Q: The target is an isoprenyl transferase from Streptomycetaceae: MNAGGPRHVGIVLDGNRRWAKERGLSPSDGHRIGFGRIPQVLSWCEESGIPLVTLWMLSTENLRRDPAEVEALMEIITGAVLQLSWAGRWRIRHLGEGDALPPRVAQAVRHAEQASADAPDTLTVNLAIAYGGRREIASAVRRLLGGWAREGVPADEAAKLLTVEDLSRAISGGQPDPDLLIRTSGERRSSGFLLWGGVGAELWFTPTYWPDFTRQHLTQALTHYREAHRR

The starting binder is a nanobody, numbered sequentially rather than by an antibody scheme: EVQLVESGGGLVQPGGSLRLSCAASGFTDDDLLESWVRQAPGKGLEWVATIGVRFLFIDYVDSVKGRFTISRDNAKKSLYLQMNSLRAEDTAVYYCAKFVLDPDGEIEHYRGQGTLVTVSS

Predicted structure:
């Protein structure tokens, strides 16, 4: 256990396309190289005693890009997901709209969850794929209302039952809320990443593009977190 | 009946090279990705390299980056691993593996019988 460190780190993996452009490479090259960084960064997180990491790999907005780029990105994500599950090092969970993914990708993600269920519990990894924070909240409300409807609860009574605590449980799935959020590439906003649970999270931003993310960047983010929580 | 058959292993001196091949037959499913994994004596399986169907995903374990190259011949459905600058710690049984999407929509994982690579003086 990492005393005094974050229990749940979320990372926005931003800057792959700009990193590639600066090097005369395709957007697909940028995504391939960037997602190839994931196992190393997860190893650093595990070594730092972080028990839970959420990685934003694909937003619902990313699905609106050029169709050829989206198709290539889907193949790269499929490969990255299956490779992580096969390594057998970490428990993998999916966050996001599975229905928004091509069936082949959705099946690969489901496979990764099932195949990794018995991995050691030293680090769990949430892969946010076809994820949006507002959609996450709406989905959680829909699930709660649907459950109450199946129990015969009228809509006006269900409205009285809906609490912050109910919604938090529906969103978190029993996981702790994020307490540190990292975003690469210089953007200083969350873009809705882990919107509900992240309300109290410490924020750390770096101008570095994701493919260039180093152990020192992680260490700086963790130091920032610890300093913010020394009272 | 599906088969994955590795070949090209053998005894080689440190600093030497070998090229492993994996021939796939009997597969009618949609290929997703192909990998090389290895098992050193007394150790567990270690992933070595992976290549995606469209070559958009290629990755290697750090210990072999710059020395090993994975490639695929799509027409022959053959997978290769070019191994250069071999070291004693590369000694292992090398297996090829495939993830495929079967007709029922499930992900299937197949692994061959392996080929032994021994790096020794």
């Amino acid at each position: 256990m990492n005393a005094g460190g974050p229990r749940h780190v979320g990372i926005v993996l931003d800057g792959n396309r700009r990193w590639a452009k600066e090097r005369g490479l395709s957007p697909s090259d940028g995504h391939r190289i960037g997602f190839g960084r994931i196992p190393q960064v997860l190893s650093w997180c595990e070594e730092s005693g972080i028990p839970l990491v959420t990685l934003w790999m694909l937003s619902t907005e990313n699905l609106r890009r050029d169709p050829a780029e989206v198709e290539a990105l889907m193949e790269i994500i499929t490969g990255a997901v299956l490779q992580l599950s096969w390594a057998g090092r970490w428990r993998i969970r999916h966050l996001g709209e599975g229905d928004a993914l091509p069936p082949r990708v959705a099946q690969a993600v489901r496979h990764a969850e099932q195949a990794s269920a018995d991995a050691p519990d030293t680090l769990t990894v949430n892969l946010a794929i076809a994820y949006g924070g507002r959609r996450e909240i709406a989905s959680a409300v829909r699930r709660l209302l649907g459950g109450w409807a199946r129990e015969g609860v009228p809509a006006d009574e269900a409205a009285k039952l809906l609490t912050v605590e109910d919604l938090s449980r529906a969103i978190s799935g029993g996981q702790p809320d994020p307490d540190l959020l990292i975003r690469t590439s210089g953007e200083r906003r969350s873009s809705g990443f882990l919107l509900w649970g992240g309300v109290g999270a410490e924020l750390w931003f770096t101008p570095t593009y994701w493919p260039d993310f180093t152990r020192q960047h992680l260490t700086q983010a963790l130091t920032h977190y610890r300093e913010a929580h020394r009272r | 009946e599906v088969q994955l058959v590795e070949s090209g292993g053998g005894l080689v001196q440190p600093g030497g090279s070998l090229r492993l091949s994996c021939a796939a037959s009997g597969f009618t499913d949609d290929d997703l990705l192909e990998s090389w994994v290895r098992q050193a004596p007394g150790k567990g399986l270690e992933w070595v390299a992976t290549i995606g169907v469209r070559f958009l995903f290629i990755d290697y374990v750090d210990s072999v980056k710059g020395r090993f190259t994975i490639s695929r011949d799509n027409a022959k459905k053959s997978l290769y691993l070019q191994m250069n600058s071999l070291r004693a710690e590369d000694t292992a049984v090398y297996y090829c593996a495939k993830f495929v999407l079967d007709p029922d929509g499930e992900i299937e994982h197949y692994r061959g019988q392996g080929t032994l690579v021994t790096v020794s003086s």

Where does it sit?

A: On a helical surface, where the target's Leu82 and Trp86 offer hydrophobic contacts among polar residues such as Glu75, Gln83 and Arg104. All structures and binding effects here are computed, and none is measured.

Q: The binder's Ile58, in CDR2, only grazes target Arg32. Would I58D be a gain or a loss for binding?

A: A predicted loss, with no reliable placement of the binder. So slight a contact does not explain the drop.

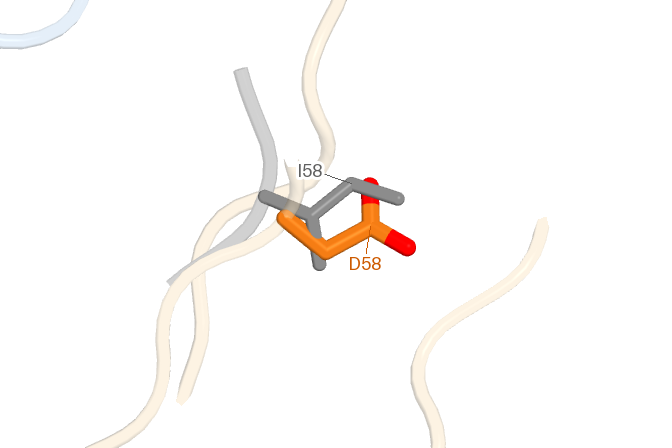
I58D on the earlier pose, old side chain gray and new orange, with no target residue (blue in other close-ups) near enough to draw. In every panel, a dashed line is a polar contact in that particular model; the text counts only contacts that most of the models share.

Q: The binder's Arg54 forms a salt bridge with target Glu71 but lies near the like-charged Arg104. I need a design at least as good as the start. Does R54V clear that bar?

A: No, it is predicted to fall far short. No convincing pose emerges, perhaps because valine offers nothing polar to this acidic patch.

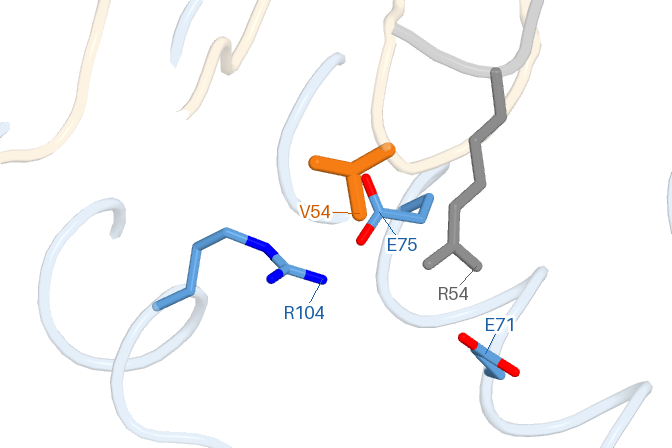
R54V on the earlier pose, with target Glu71, Glu75 and Arg104.

Q: Gly52, in CDR2, has no steady target contact. Does G52S lose affinity?

A: No, predicted affinity rises greatly, and this design becomes the current lead. Ser52 rests against target Glu75 and hydrogen-bonds to it, while binder Arg54 gains a salt bridge to the same glutamate. The small hydroxyl probably helps organize the loop around that carboxylate.

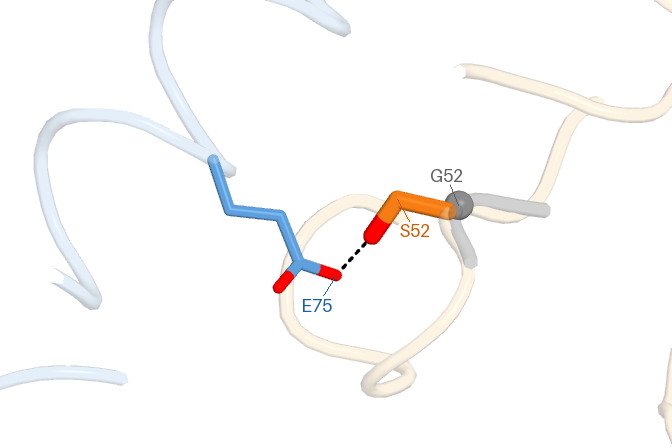
G52S, with target Glu75.

Q: Next door, binder Val53 just brushes target Glu75. Would V53S help or hurt?

A: It hurts badly in the prediction, leaving the pose uncertain. Valine may support the loop's shape, since it contributes little direct contact.

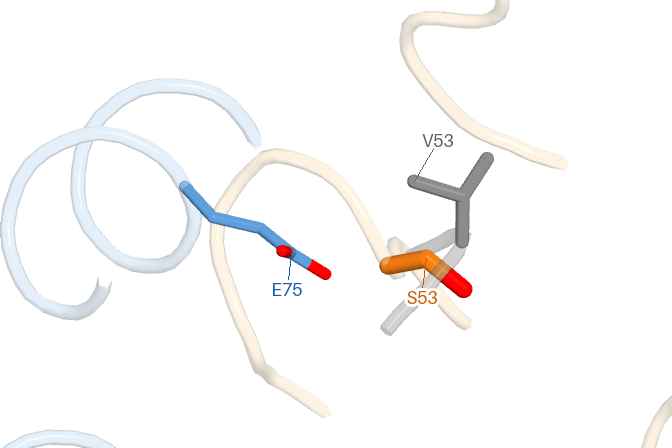
V53S on the earlier pose, with target Glu75.

Q: The binder's new Ser52 hydrogen-bonds to target Glu75. Is S52D at least as good as the current lead?

A: No, it is expected to be far weaker, and it has no dependable pose. Aspartate likely puts a repelling charge where Glu75 had a hydrogen-bond donor.

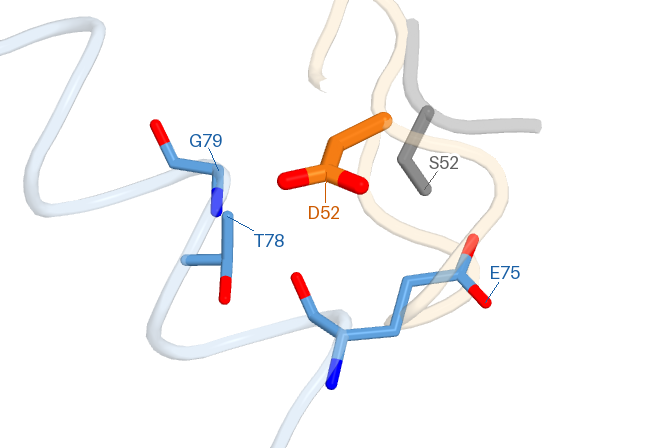
S52D on the earlier pose, with target Glu75, Thr78 and Gly79.

Q: Phe57, in CDR2, lies across target Ile76, Gly79, Ala80 and Gln83. Does F57S cost affinity?

A: Yes, the computed loss is large. The binder adopts a different pose, with Ser57 hydrogen-bonding to target Arg32. The small glycine and alanine probably leave a shallow surface that a ring covers and serine cannot.

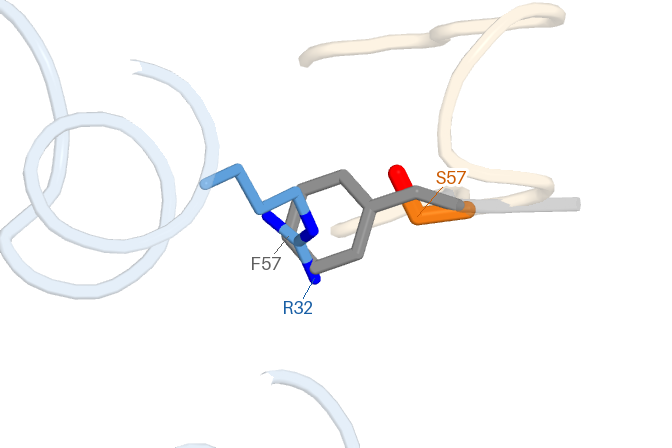
F57S, the old binder laid onto the new pose, with target Arg32.

Q: Leu32, in CDR1, touches target Leu82 and Arg104. Is L32Q a gain or a loss?

A: A large predicted loss, with no clear binding position. A polar amide seems a poor partner for leucine and the hydrocarbon stretch of arginine.

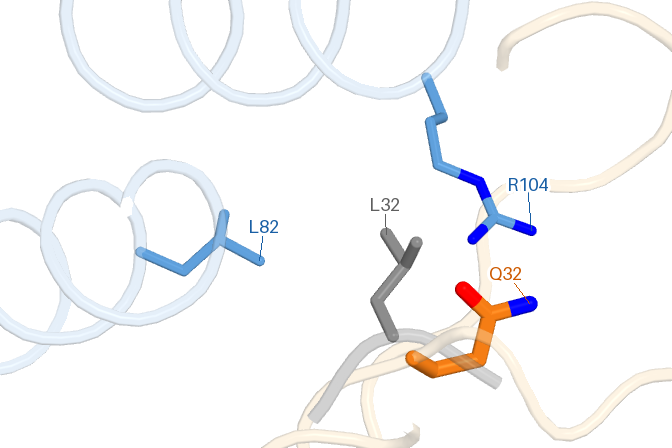
L32Q on the earlier pose, with target Leu82 and Arg104.

Q: Leu56, in CDR2, nestles against target Ala72, Glu75 and Ile76. Does L56P measure up to the current lead?

A: No, it ranks far lower in predicted binding and cannot be placed reliably. Proline probably gives up leucine's hydrophobic reach and may also distort the loop.

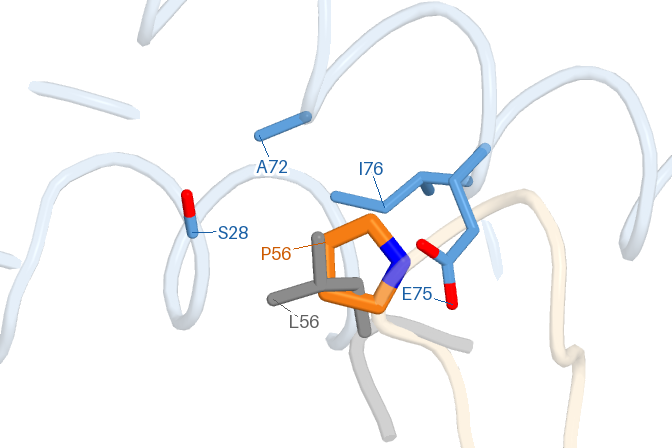
L56P on the earlier pose, with target Ala72, Glu75 and Ile76.

Q: Back at binder Val53, with its faint contact to target Glu75, does V53Q lose affinity?

A: Yes, predicted affinity drops sharply, and the pose is unresolved. Both a small and a long polar replacement fare poorly, suggesting that the loop prefers a compact hydrophobic residue here.

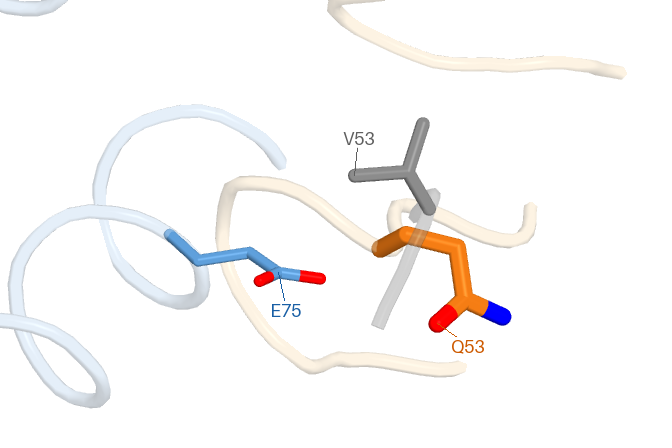
V53Q on the earlier pose, with target Glu75.

Q: Glu108, in CDR3, makes no lasting contact with the target. Would E108R be a gain or a loss?

A: A predicted gain, so it joins G52S in the current lead. Arg108 has no steady partner either, so contacts do not explain it. The charge reversal might act at longer range or on the loop itself.

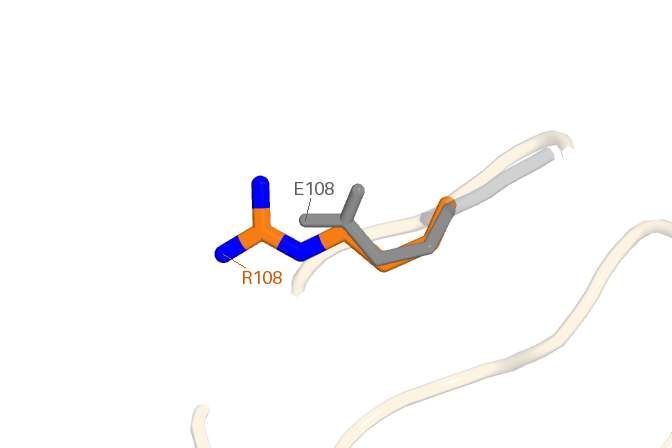
E108R, with no target residue near enough to draw.

Q: Binder Arg54 now forms salt bridges with target Glu71 and Glu75, and also meets Glu75 through packing and a backbone hydrogen bond. Does R54H reach the bar set by the current lead?

A: Yes, and it is predicted to surpass it, so R54H is carried forward too. His54 gives up the salt bridges, keeps the packing and backbone bond, and adds another hydrogen bond to Glu75. A shorter, mostly neutral donor may fit better near the target's positive Arg104.

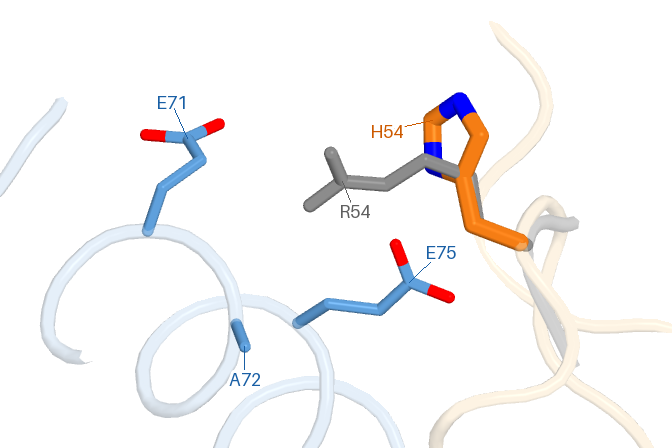
R54H, with target Glu71, Ala72 and Glu75.

Q: Thr50, in CDR2, hydrogen-bonds to target Gln83. Does T50S give up affinity?

A: Yes, modelled affinity is lower, although Ser50 keeps that bond. The contacts show no cause, but threonine's methyl group may help hold the hydroxyl in position.

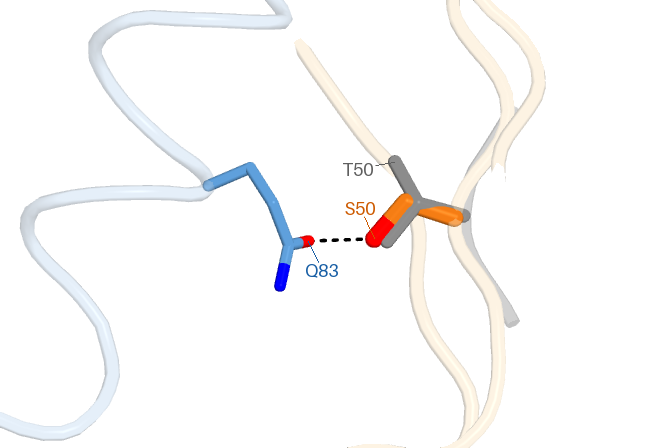
T50S, with target Gln83.

Q: Phe99, in CDR3, sits against target Leu82, Trp86 and His111. Would F99W strengthen or weaken binding?

A: Neither, as the prediction is about the same, and the current lead keeps Phe99. Trp99 touches the same residues, while binder Gly105 loses its backbone hydrogen bond to target Gln107. The larger ring appears to fit without a net benefit.

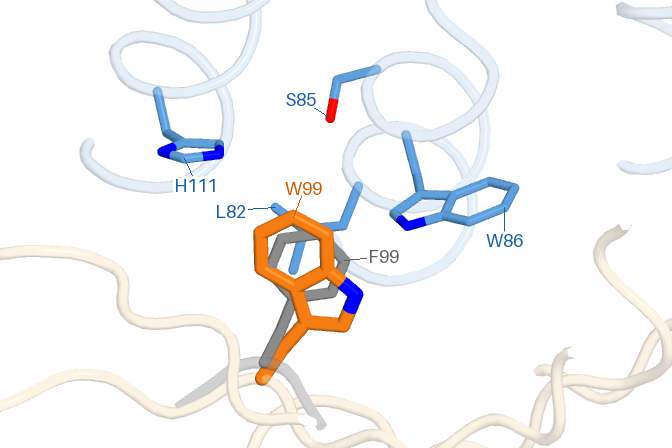
F99W, with target Leu82, Trp86 and His111.

Q: Binder Leu56 still contacts target Ala72, Glu75 and Ile76. Does L56G at least match the current lead?

A: No, it is computed to fall far behind, without a settled pose. Glycine is flexible and proline rigid, so their shared result points to the missing leucine packing.

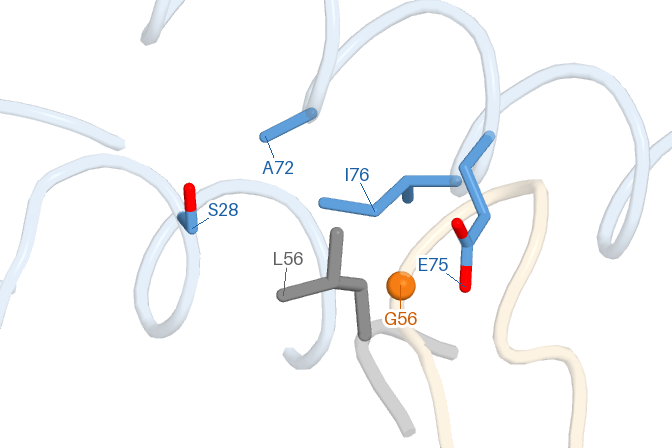
L56G on the earlier pose, with target Ala72, Glu75 and Ile76.

Q: Returning to binder Phe99, against target Leu82, Trp86 and His111, does F99H lose affinity?

A: Yes, the expected loss is large. His99 retains only the Trp86 contact. Phenylalanine and tryptophan both span this patch, whereas histidine is probably too small and polar.

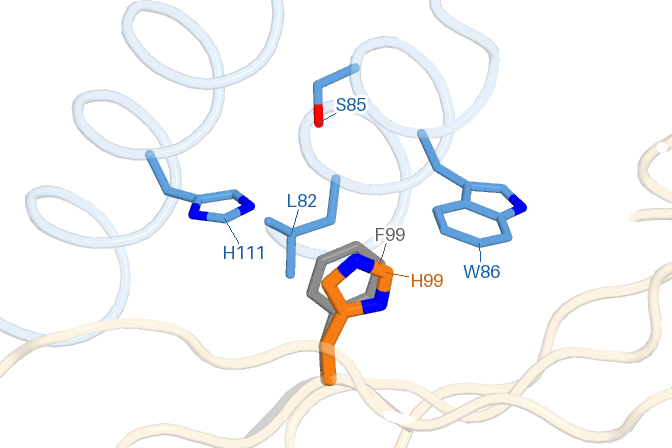
F99H, with target Leu82, Trp86 and His111.

Q: Binder His54 leans on target Glu75 and hydrogen-bonds to it. Is H54Y a gain or a loss?

A: A heavy predicted loss, with no trustworthy pose. Tyrosine's long, rigid side chain may carry its hydroxyl past Glu75, which compact histidine and flexible arginine can both engage. Valine has no side-chain donor at all.

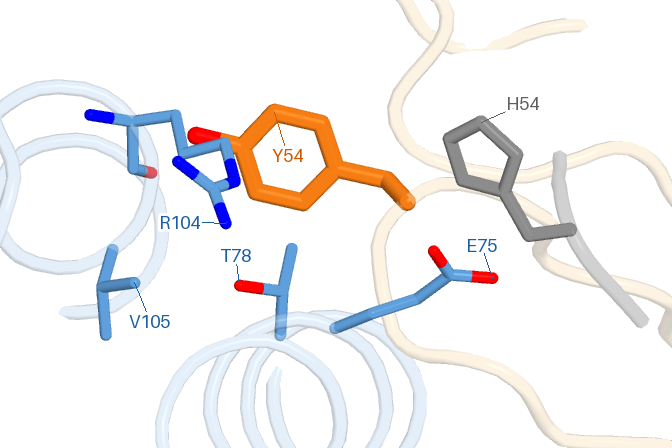
H54Y on the earlier pose, with target Glu75, Thr78, Arg104 and Val105.

Q: Binder Phe57 still covers target Ile76, Gly79, Ala80 and Gln83. With E108R and R54H in place, does F57S clear the bar?

A: No, it is again predicted to fall far short. The pose changes and Ser57 hydrogen-bonds to target Arg32, as before. The added mutations apparently cannot make up for the missing ring.

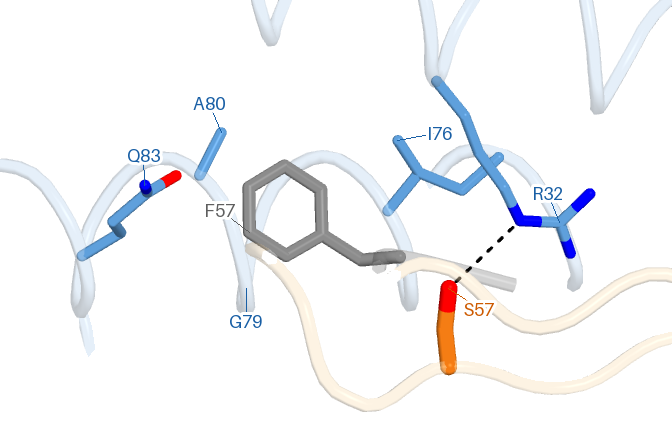
F57S, with target Arg32, Ile76, Gly79, Ala80 and Gln83.

Q: Which design ranks best overall?

A: The one carrying G52S, R54H and E108R. It is predicted to bind far better than the start, with a confidently modelled interface: EVQLVESGGGLVQPGGSLRLSCAASGFTDDDLLESWVRQAPGKGLEWVATISVHFLFIDYVDSVKGRFTISRDNAKKSLYLQMNSLRAEDTAVYYCAKFVLDPDGEIRHYRGQGTLVTVSS

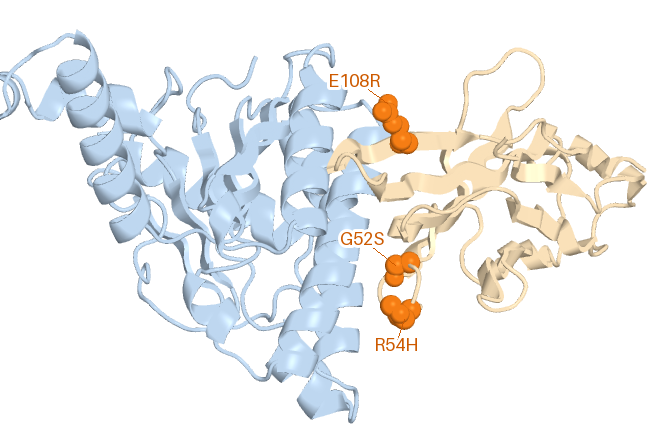
The final complex, target pale blue and binder pale orange, with the side chains from G52S, R54H and E108R as orange spheres.

Q: What does this target want from a binder?

A: The predictions favor broad hydrophobic coverage of its helices. That means binder Leu32 against target Leu82 and Arg104, binder Leu56 and Phe57 along the helix bearing target Ile76, and a large aromatic, phenylalanine or tryptophan, at binder position 99 beside target Trp86. The binder's Leu33, Val37, Trp47, Leu101, Ile107 and His109 extend the packing, though no mutation tests them.

They also favor well-fitted hydrogen bonds, from binder Ser52 and His54 to target Glu75 and from binder Thr50 to target Gln83. Where the binder makes little contact, they prefer Val53, Ile58 and Arg108, for less certain reasons.

The binder changes they disfavor are aspartate at 52 or 58, polar replacements at 32, 53, 57 or 99, glycine or proline at 56, valine or tyrosine at 54, and even the small trim from threonine to serine at 50.